Biochemist: The target is an NlpC/P60 domain-containing protein from Oceanospirillales: MRTILLLTSLLLLTGCFSSNRQVSQPLMPAPTVVGLQGDIRLLLEQQYQTWAGTPYRLGGADKRGVDCSALVQSIFTEAFDVQLPRTTSEQVAMGDVVARQALQPLDLVFFHTGPTQHVGIYLGQGEFLHASTSRGVIISKLDNPYWKRNFWTARRPVNPLQIASL

The starting design is an 87-residue minibinder: MSKEFEEIMEKMKYLPEIDDEEVIDILVRQAGLSMEEAMKIAAKVGGNPEKFVEAMIEVYEKLSPEKKERLVKKLEKVYEEYKKAQQ

The two are predicted to dock like this:
Amino acid sequence: MRTILLLTSLLLLTGCFSSNRQVSQPLMPAPTVVGLQGDIRLLLEQQYQTWAGTPYRLGGADKRGVDCSALVQSIFTEAFDVQLPRTTSEQVAMGDVVARQALQPLDLVFFHTGPTQHVGIYLGQGEFLHASTSRGVIISKLDNPYWKRNFWTARRPVNPLQIASL
Amino acid sequence: MSKEFEEIMEKMKYLPEIDDEEVIDILVRQAGLSMEEAMKIAAKVGGNPEKFVEAMIEVYEKLSPEKKERLVKKLEKVYEEYKKAQQ
């Protein structure tokens, strides 16, 4: 028994089954390795709890102040081990274009906000996580008149099935 | 203040909220404030329509006639969008 299985790396998927652990299961379905939108949303909500209250700061990339694309970059690195580029203009070129009605958790949503470009992470259920210029890190709704009017495009930078074990 | 401005201010104070990014956009694009000034005002407003009205009155009084007219037209459009979103 190599409980030190954790040793080698999380990347080495777990492989083993029916033996225990189960993962003492919550009564709700446990997160699976691949593809569950609910699991992705849960991880994004956990990231929100970590970042909530962080003010906006142009060029900022940490908990003292963060801008929109740095927040996205940080969350993808910290929660999903995915490296995104630093700027909104680079991020908008990542992955496939996604129609608004096909949005899934972890898709990036882009807006024109006044003179600038803005990015957030779609959570599902019409919500997106972003660094608001006036309120810092918050969750907003795509159907809010301001965000609906200023919506630009959406992108899927990573295939959800390729995200390592969650 | 013009009657049109007073009328739209009366309507907008009864909205349930107004998004802070909307406030910044109005102040920068219609009233010509700097981003820094607009952000400070939006923070004081905090999404509260009554505080938004107070801020708009102070800003409106300092505007040129052309900017006053543009502001009123923008406020009327924003109001209609938020009103529709409540339905």

Where do they meet?

Structural biologist: The target offers a polar stretch from S132 to R135 and, after N144, a helix bearing P145, Y146, W147 and R149. The binder meets them mainly with loop residue D19 and helices 2 and 5. Residues numbered above 100 are the target's, the rest the binder's. All structures and binding changes here are computed predictions, not observations.

Biochemist: Take E22→I + M39→N first. What do the original residues touch, and what happens?

Structural biologist: E22, in helix 2, lies against Y146 and forms a salt bridge with R149, while M39, in helix 3, grazes T133. The mutant is predicted to diminish binding sharply. No reliable complex emerges, perhaps because isoleucine cannot pair with arginine's charge.

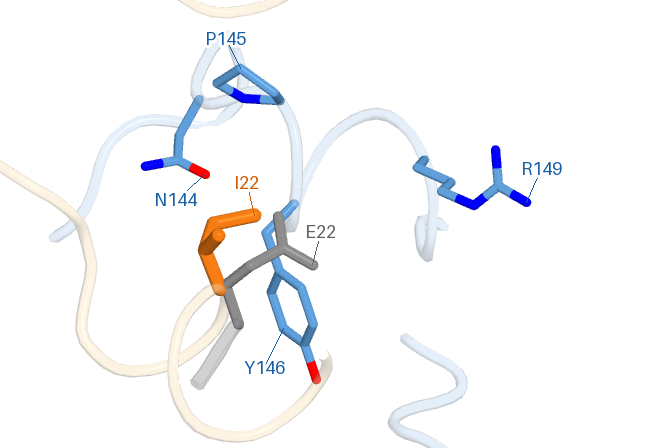
E22→I near Y146 and R149, with the old side chain gray, the new one orange and target residues blue. The close-ups each come from a single predicted structure, whose polar contacts are dashed; only those that persist from model to model count as bonds in the text.

Biochemist: What about E22→W + Y82→L?

Structural biologist: This replaces the same glutamate and a helix 5 tyrosine resting on P145. The calculation strongly disfavors it and leaves the binder's placement uncertain. Tryptophan's bulk probably cannot substitute for a salt bridge, though the leucine may contribute.

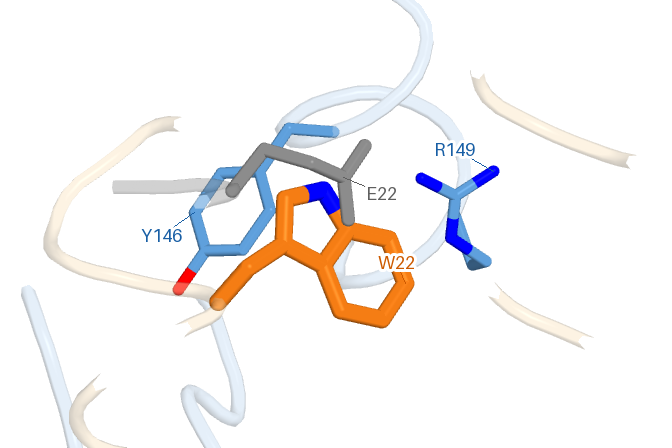
E22→W beside target Y146 and R149.

Biochemist: And E22→F + A85→W?

Structural biologist: Alongside E22, this changes a small helix 5 residue touching P145. Predicted affinity decreases steeply. The new contacts are unclear, but lost charge and crowding near the proline are both plausible.

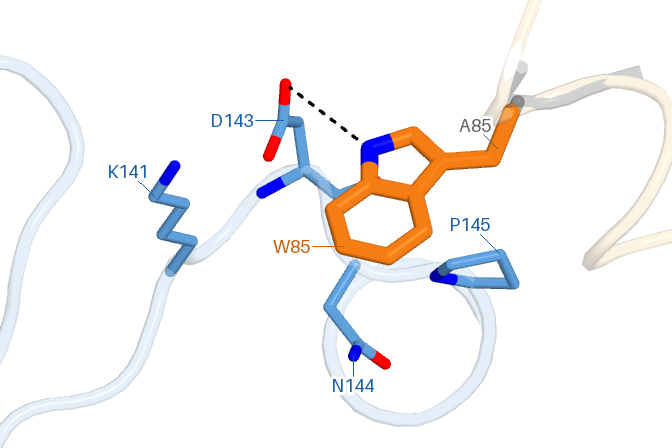
A85→W with target D143, N144 and P145.

Biochemist: How does K13→E + A85→E fare?

Structural biologist: K13, in helix 1, has no lasting target contact, whereas A85 meets P145. The pair is predicted to be highly deleterious, with no dependable arrangement. A carboxylate may suit the nonpolar proline ring poorly.

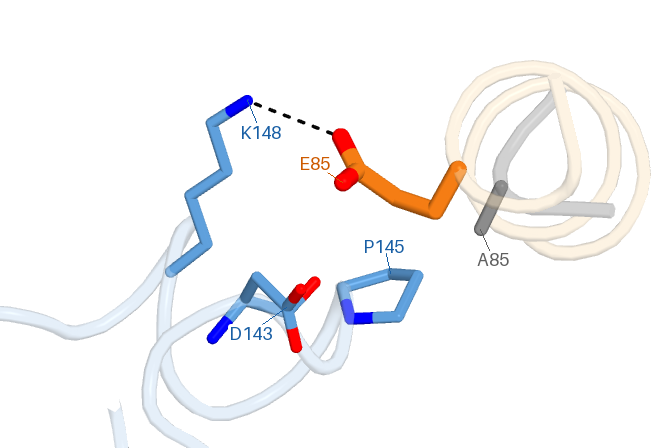
A85→E with target D143, P145 and K148.

Biochemist: What does D19→S + M35→I do?

Structural biologist: D19 touches N144 and hydrogen-bonds to W147; M35, in helix 3, has no regular target partner. The mutant is disfavored by the calculation. Its geometry is unresolved, but serine may be too short to reach W147.

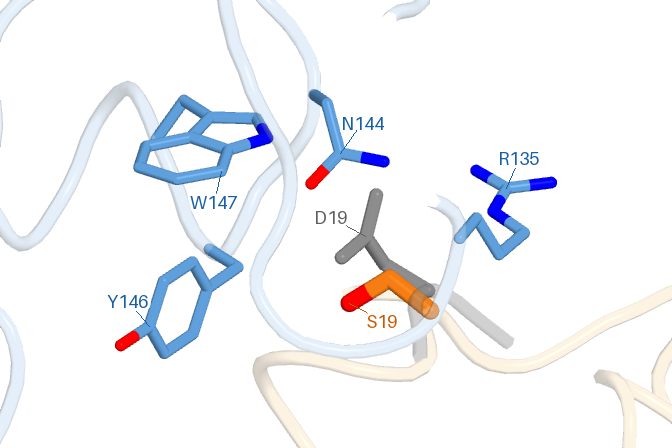
D19→S near target N144 and W147.

Biochemist: Suppose it's D19→L + Y82→M.

Structural biologist: The originals contact N144 and W147 from the loop, and P145 from helix 5. Predicted affinity decreases greatly, and the binder has no clear placement. Leucine's side chain cannot accept tryptophan's hydrogen bond, which could be part of the reason.

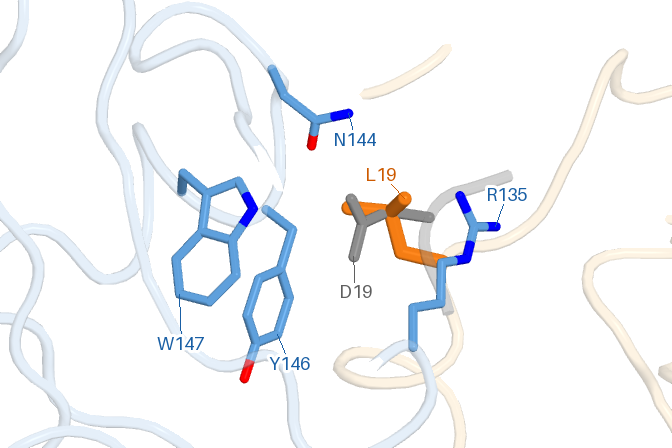
D19→L near target N144, Y146 and W147.

Biochemist: What of D19→E + E21→D?

Structural biologist: Besides W147's partner D19, this changes E21 in helix 2, which hydrogen-bonds to S132 and T133 and lies against Y146 and W147. The exchange is predicted to be neutral, so the starting design remains the current lead. E19 touches Y146 instead. D21 keeps the aromatic contacts and bonds to S132 and S134, while D20 loses its S134 bond. The acids seem to redistribute comparable interactions.

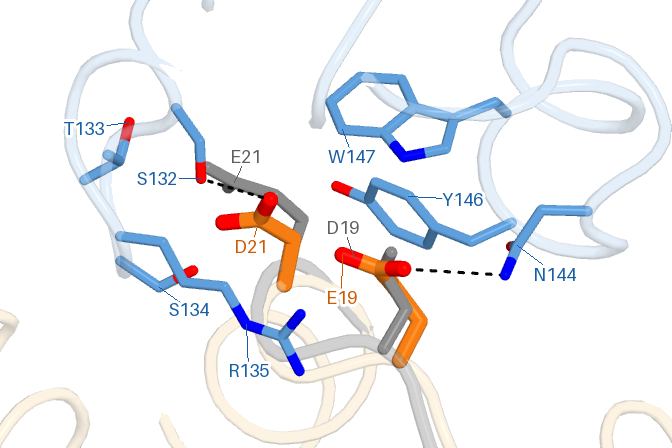
D19→E + E21→D with target S132, S134, Y146 and W147.

Biochemist: And D19→Y + E21→I?

Structural biologist: Those replace the same acids, bonded to W147, S132 and T133. The mutant is predicted to diminish binding severely. No trustworthy complex results, possibly because isoleucine offers the target's hydroxyls no polar partner.

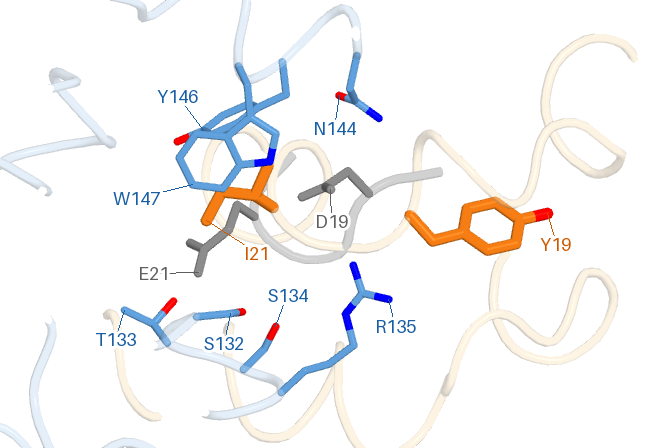
D19→Y + E21→I, laid onto the earlier design's pose, near target S132, T133 and W147.

Biochemist: How about D20→H + E21→Y?

Structural biologist: D20, in helix 2, bonds to S134 and touches R135, while E21 spans the polar stretch and the aromatic pair. This mutant is predicted to boost binding and becomes the current lead. H20 bonds to S132. Y21 keeps the bond to T133's backbone and nestles against T113, S132, T133, Y146 and W147. Elsewhere, Y82 gains a bond to N144, and R29 stops leaning on G114. Tyrosine plausibly fills the site better while remaining able to hydrogen-bond, though both swaps arrive together.

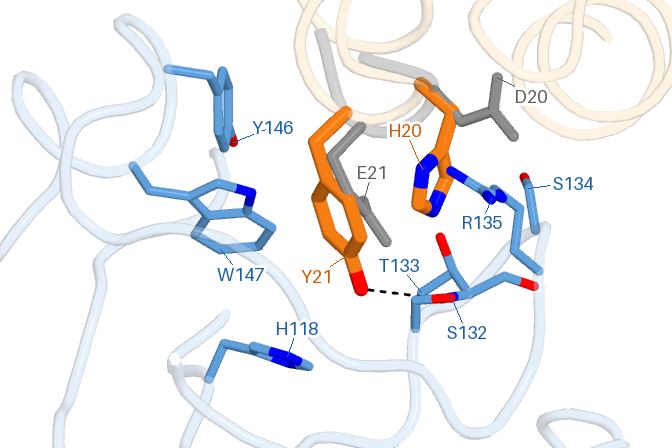
D20→H + E21→Y among target S132, T133, R135, Y146 and W147.

Biochemist: From there, what does H20→D + Q86→E do?

Structural biologist: H20 contacts S132, S134 and R135; Q86, in helix 5, makes no persistent contact. Predicted affinity increases greatly, and both swaps are carried forward. D20 bonds to S132 and S134 and touches R135, while E86 stays unengaged. Aspartate probably suits these hydroxyls and the nearby positive charge better, though E86 could also help.

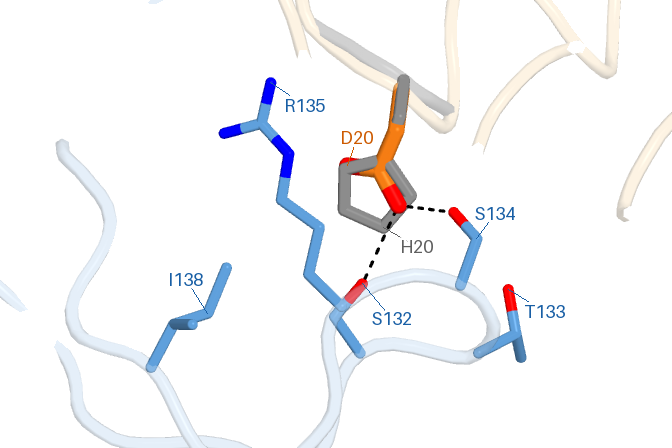
H20→D beside target S132, S134 and R135.

Biochemist: What happens with D20→A + I24→A?

Structural biologist: D20 holds those serines, and I24, also in helix 2, skims T133 and S134. The pair is predicted to be deleterious. A20 only brushes S134 and A24 has no stable contact, so the missing hydrogen bonds are a likely cause.

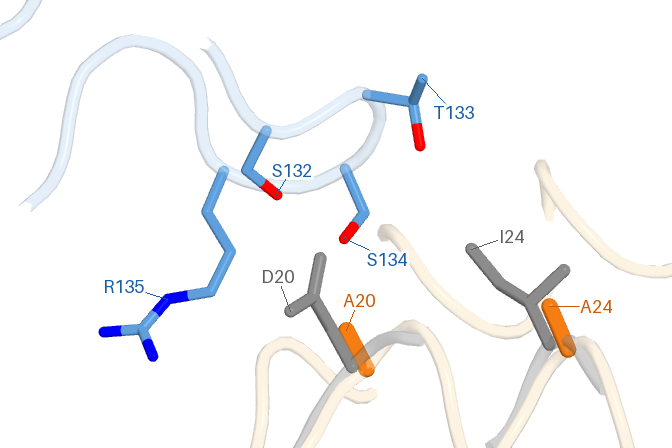
D20→A + I24→A along target S132 to R135.

Biochemist: And Y14→H + P16→E?

Structural biologist: Neither Y14, in helix 1, nor P16, in the following loop, consistently touches the target. The mutant is favored by the calculation and becomes the current lead. The new residues are equally unengaged, so contacts don't explain the gain.

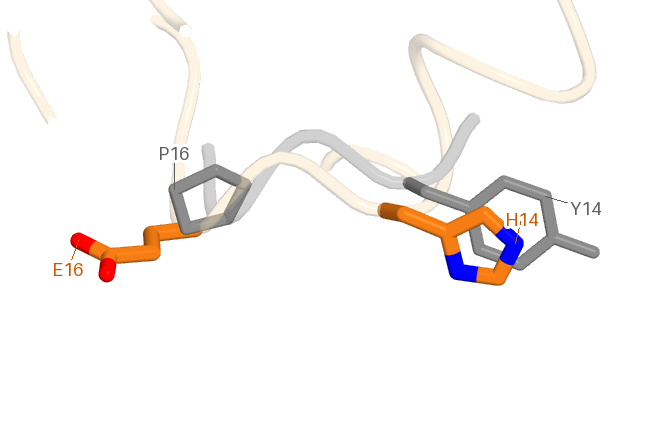
Y14→H + P16→E, with no target residue near enough to draw.

Biochemist: What about E22→I + Y82→L on this background?

Structural biologist: E22 still meets Y146 and R149, and Y82 now engages both N144 and P145. Predicted affinity decreases sharply, with no well-defined complex. These aliphatic side chains can supply neither the salt bridge nor the N144 hydrogen bond, which may explain it.

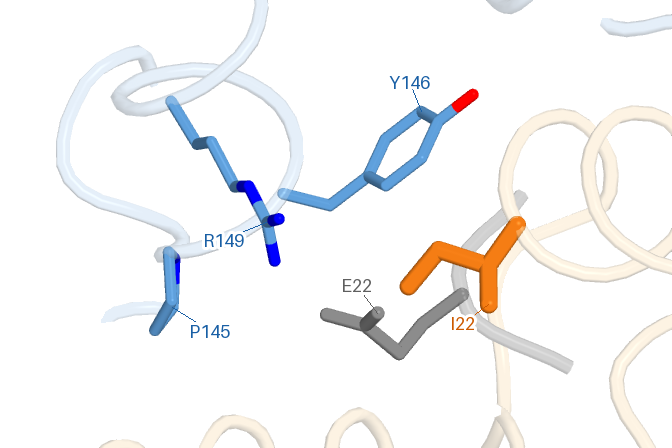
E22→I near target P145, Y146 and R149.

Biochemist: How does D19→E + A85→L compare?

Structural biologist: D19 bonds to W147, and A85 sits against P145. The mutant is predicted to diminish binding. Yet E19 keeps that bond and adds N144 and Y146 contacts, while D20 gains a salt bridge with R135. L85 touches D143 instead of P145, so losing the fit against proline may outweigh those gains.

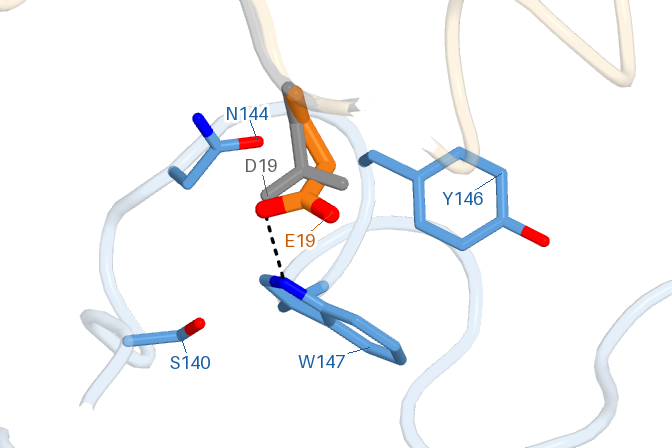
D19→E with target N144, Y146 and W147.

Biochemist: And Y21→D + M39→Y?

Structural biologist: Y21 reaches from T113 and the polar stretch to the aromatic pair, and M39 rests on T133. The calculation strongly disfavors this mutant. D21 bonds to S132 and T133 and still touches the aromatics, but loses T113 and the backbone bond. Y39 meets T133 and S134, and D20 loses its serine bonds. The smaller residue at 21 may underfill the site and disturb its neighbor.

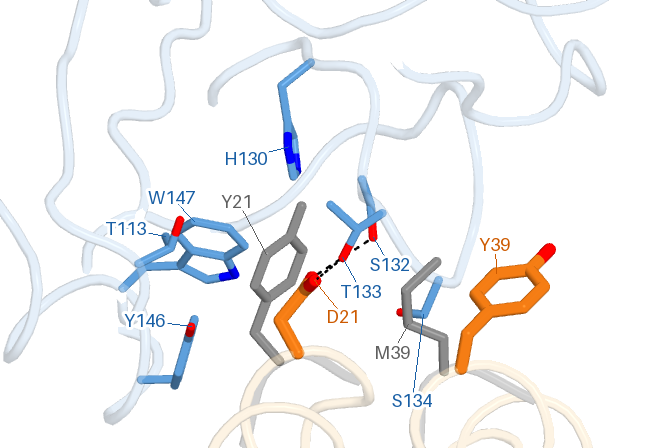
Y21→D + M39→Y among target T113, T133, S134, Y146 and W147.

Biochemist: What does Y21→E + R70→K give?

Structural biologist: It replaces that same central tyrosine and a helix 5 arginine with no sustained target contact. The pair is predicted to be highly deleterious. E21 bonds to S132 and T133, backbone included, but misses T113. D20 trades its S132 bond for an R135 salt bridge. Since K70 is a conservative, unengaged replacement, the lost ring is the likelier cause.

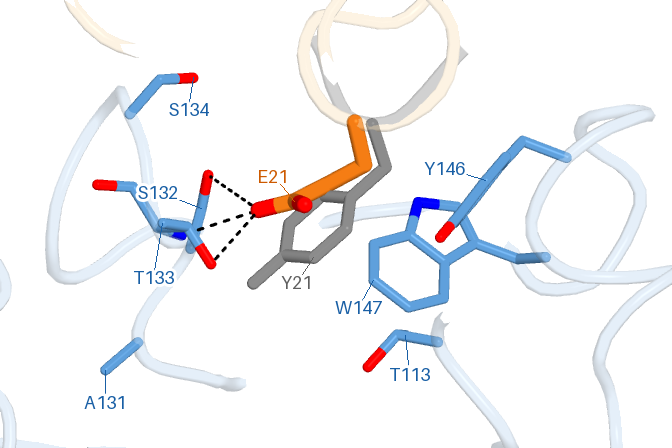
Y21→E among target T113, S132, T133, Y146 and W147.

Biochemist: How about D20→H + E22→Q?

Structural biologist: D20 bonds to the serines, and E22 pairs with R149. Predicted affinity decreases markedly, and the interface cannot be placed reliably. Glutamine has glutamate's shape without its charge, suggesting that charge matters, though histidine may share responsibility.

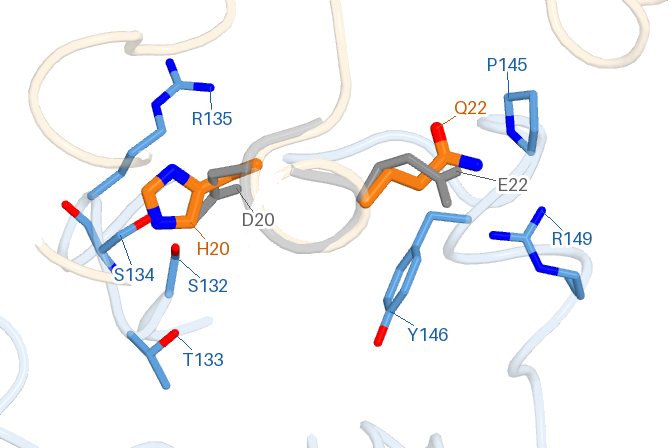
D20→H + E22→Q, laid onto the earlier design's pose, near target S132, S134 and R149.

Biochemist: And E22→P + M39→E?

Structural biologist: E22 contacts Y146 and R149, and M39 touches T133. The mutant is heavily disfavored by the calculation, leaving no credible contacts to inspect. Losing the acid at 22 is again a likely factor, and proline might also alter the helix.

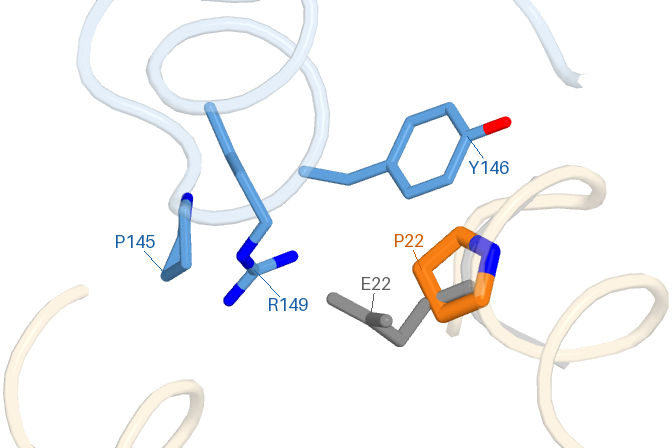
E22→P beside target P145, Y146 and R149.

Biochemist: Which design comes out best overall?

Structural biologist: The one carrying Y14→H + P16→E + E21→Y + Q86→E, with predicted affinity far above the start and a confidently modelled interface: MSKEFEEIMEKMKHLEEIDDYEVIDILVRQAGLSMEEAMKIAAKVGGNPEKFVEAMIEVYEKLSPEKKERLVKKLEKVYEEYKKAEQ

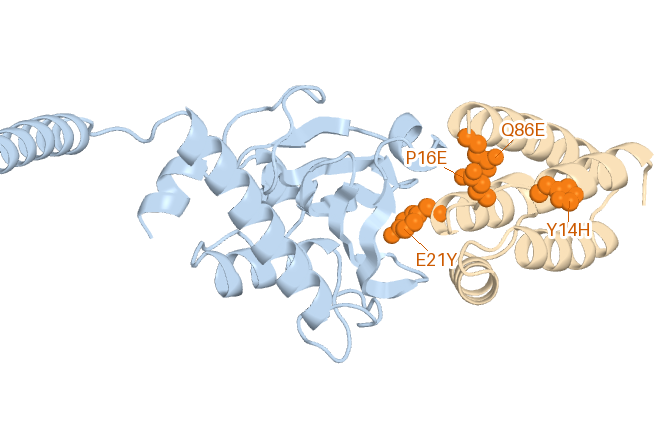
The final complex, with the target pale blue, the binder pale orange and side chains that differ from the start as orange spheres.

Biochemist: So what does this target want from a binder?

Structural biologist: The predictions favor a tyrosine flanked by acids at binder positions 19 to 22. D19 bonds to W147, D20 to S132 and S134, and E22 pairs with R149. Y21 fills the space between T113, the polar stretch, Y146 and W147. Helix 5 adds E81 against R149, Y82 against N144 and P145, and a small A85 beside that proline.

They disfavor mutants that remove the acid at 19 or 22, trim 20 to alanine, return Y21 to an acid, make 82 aliphatic or enlarge 85. Because the swaps all come in pairs, each single-position preference remains an inference.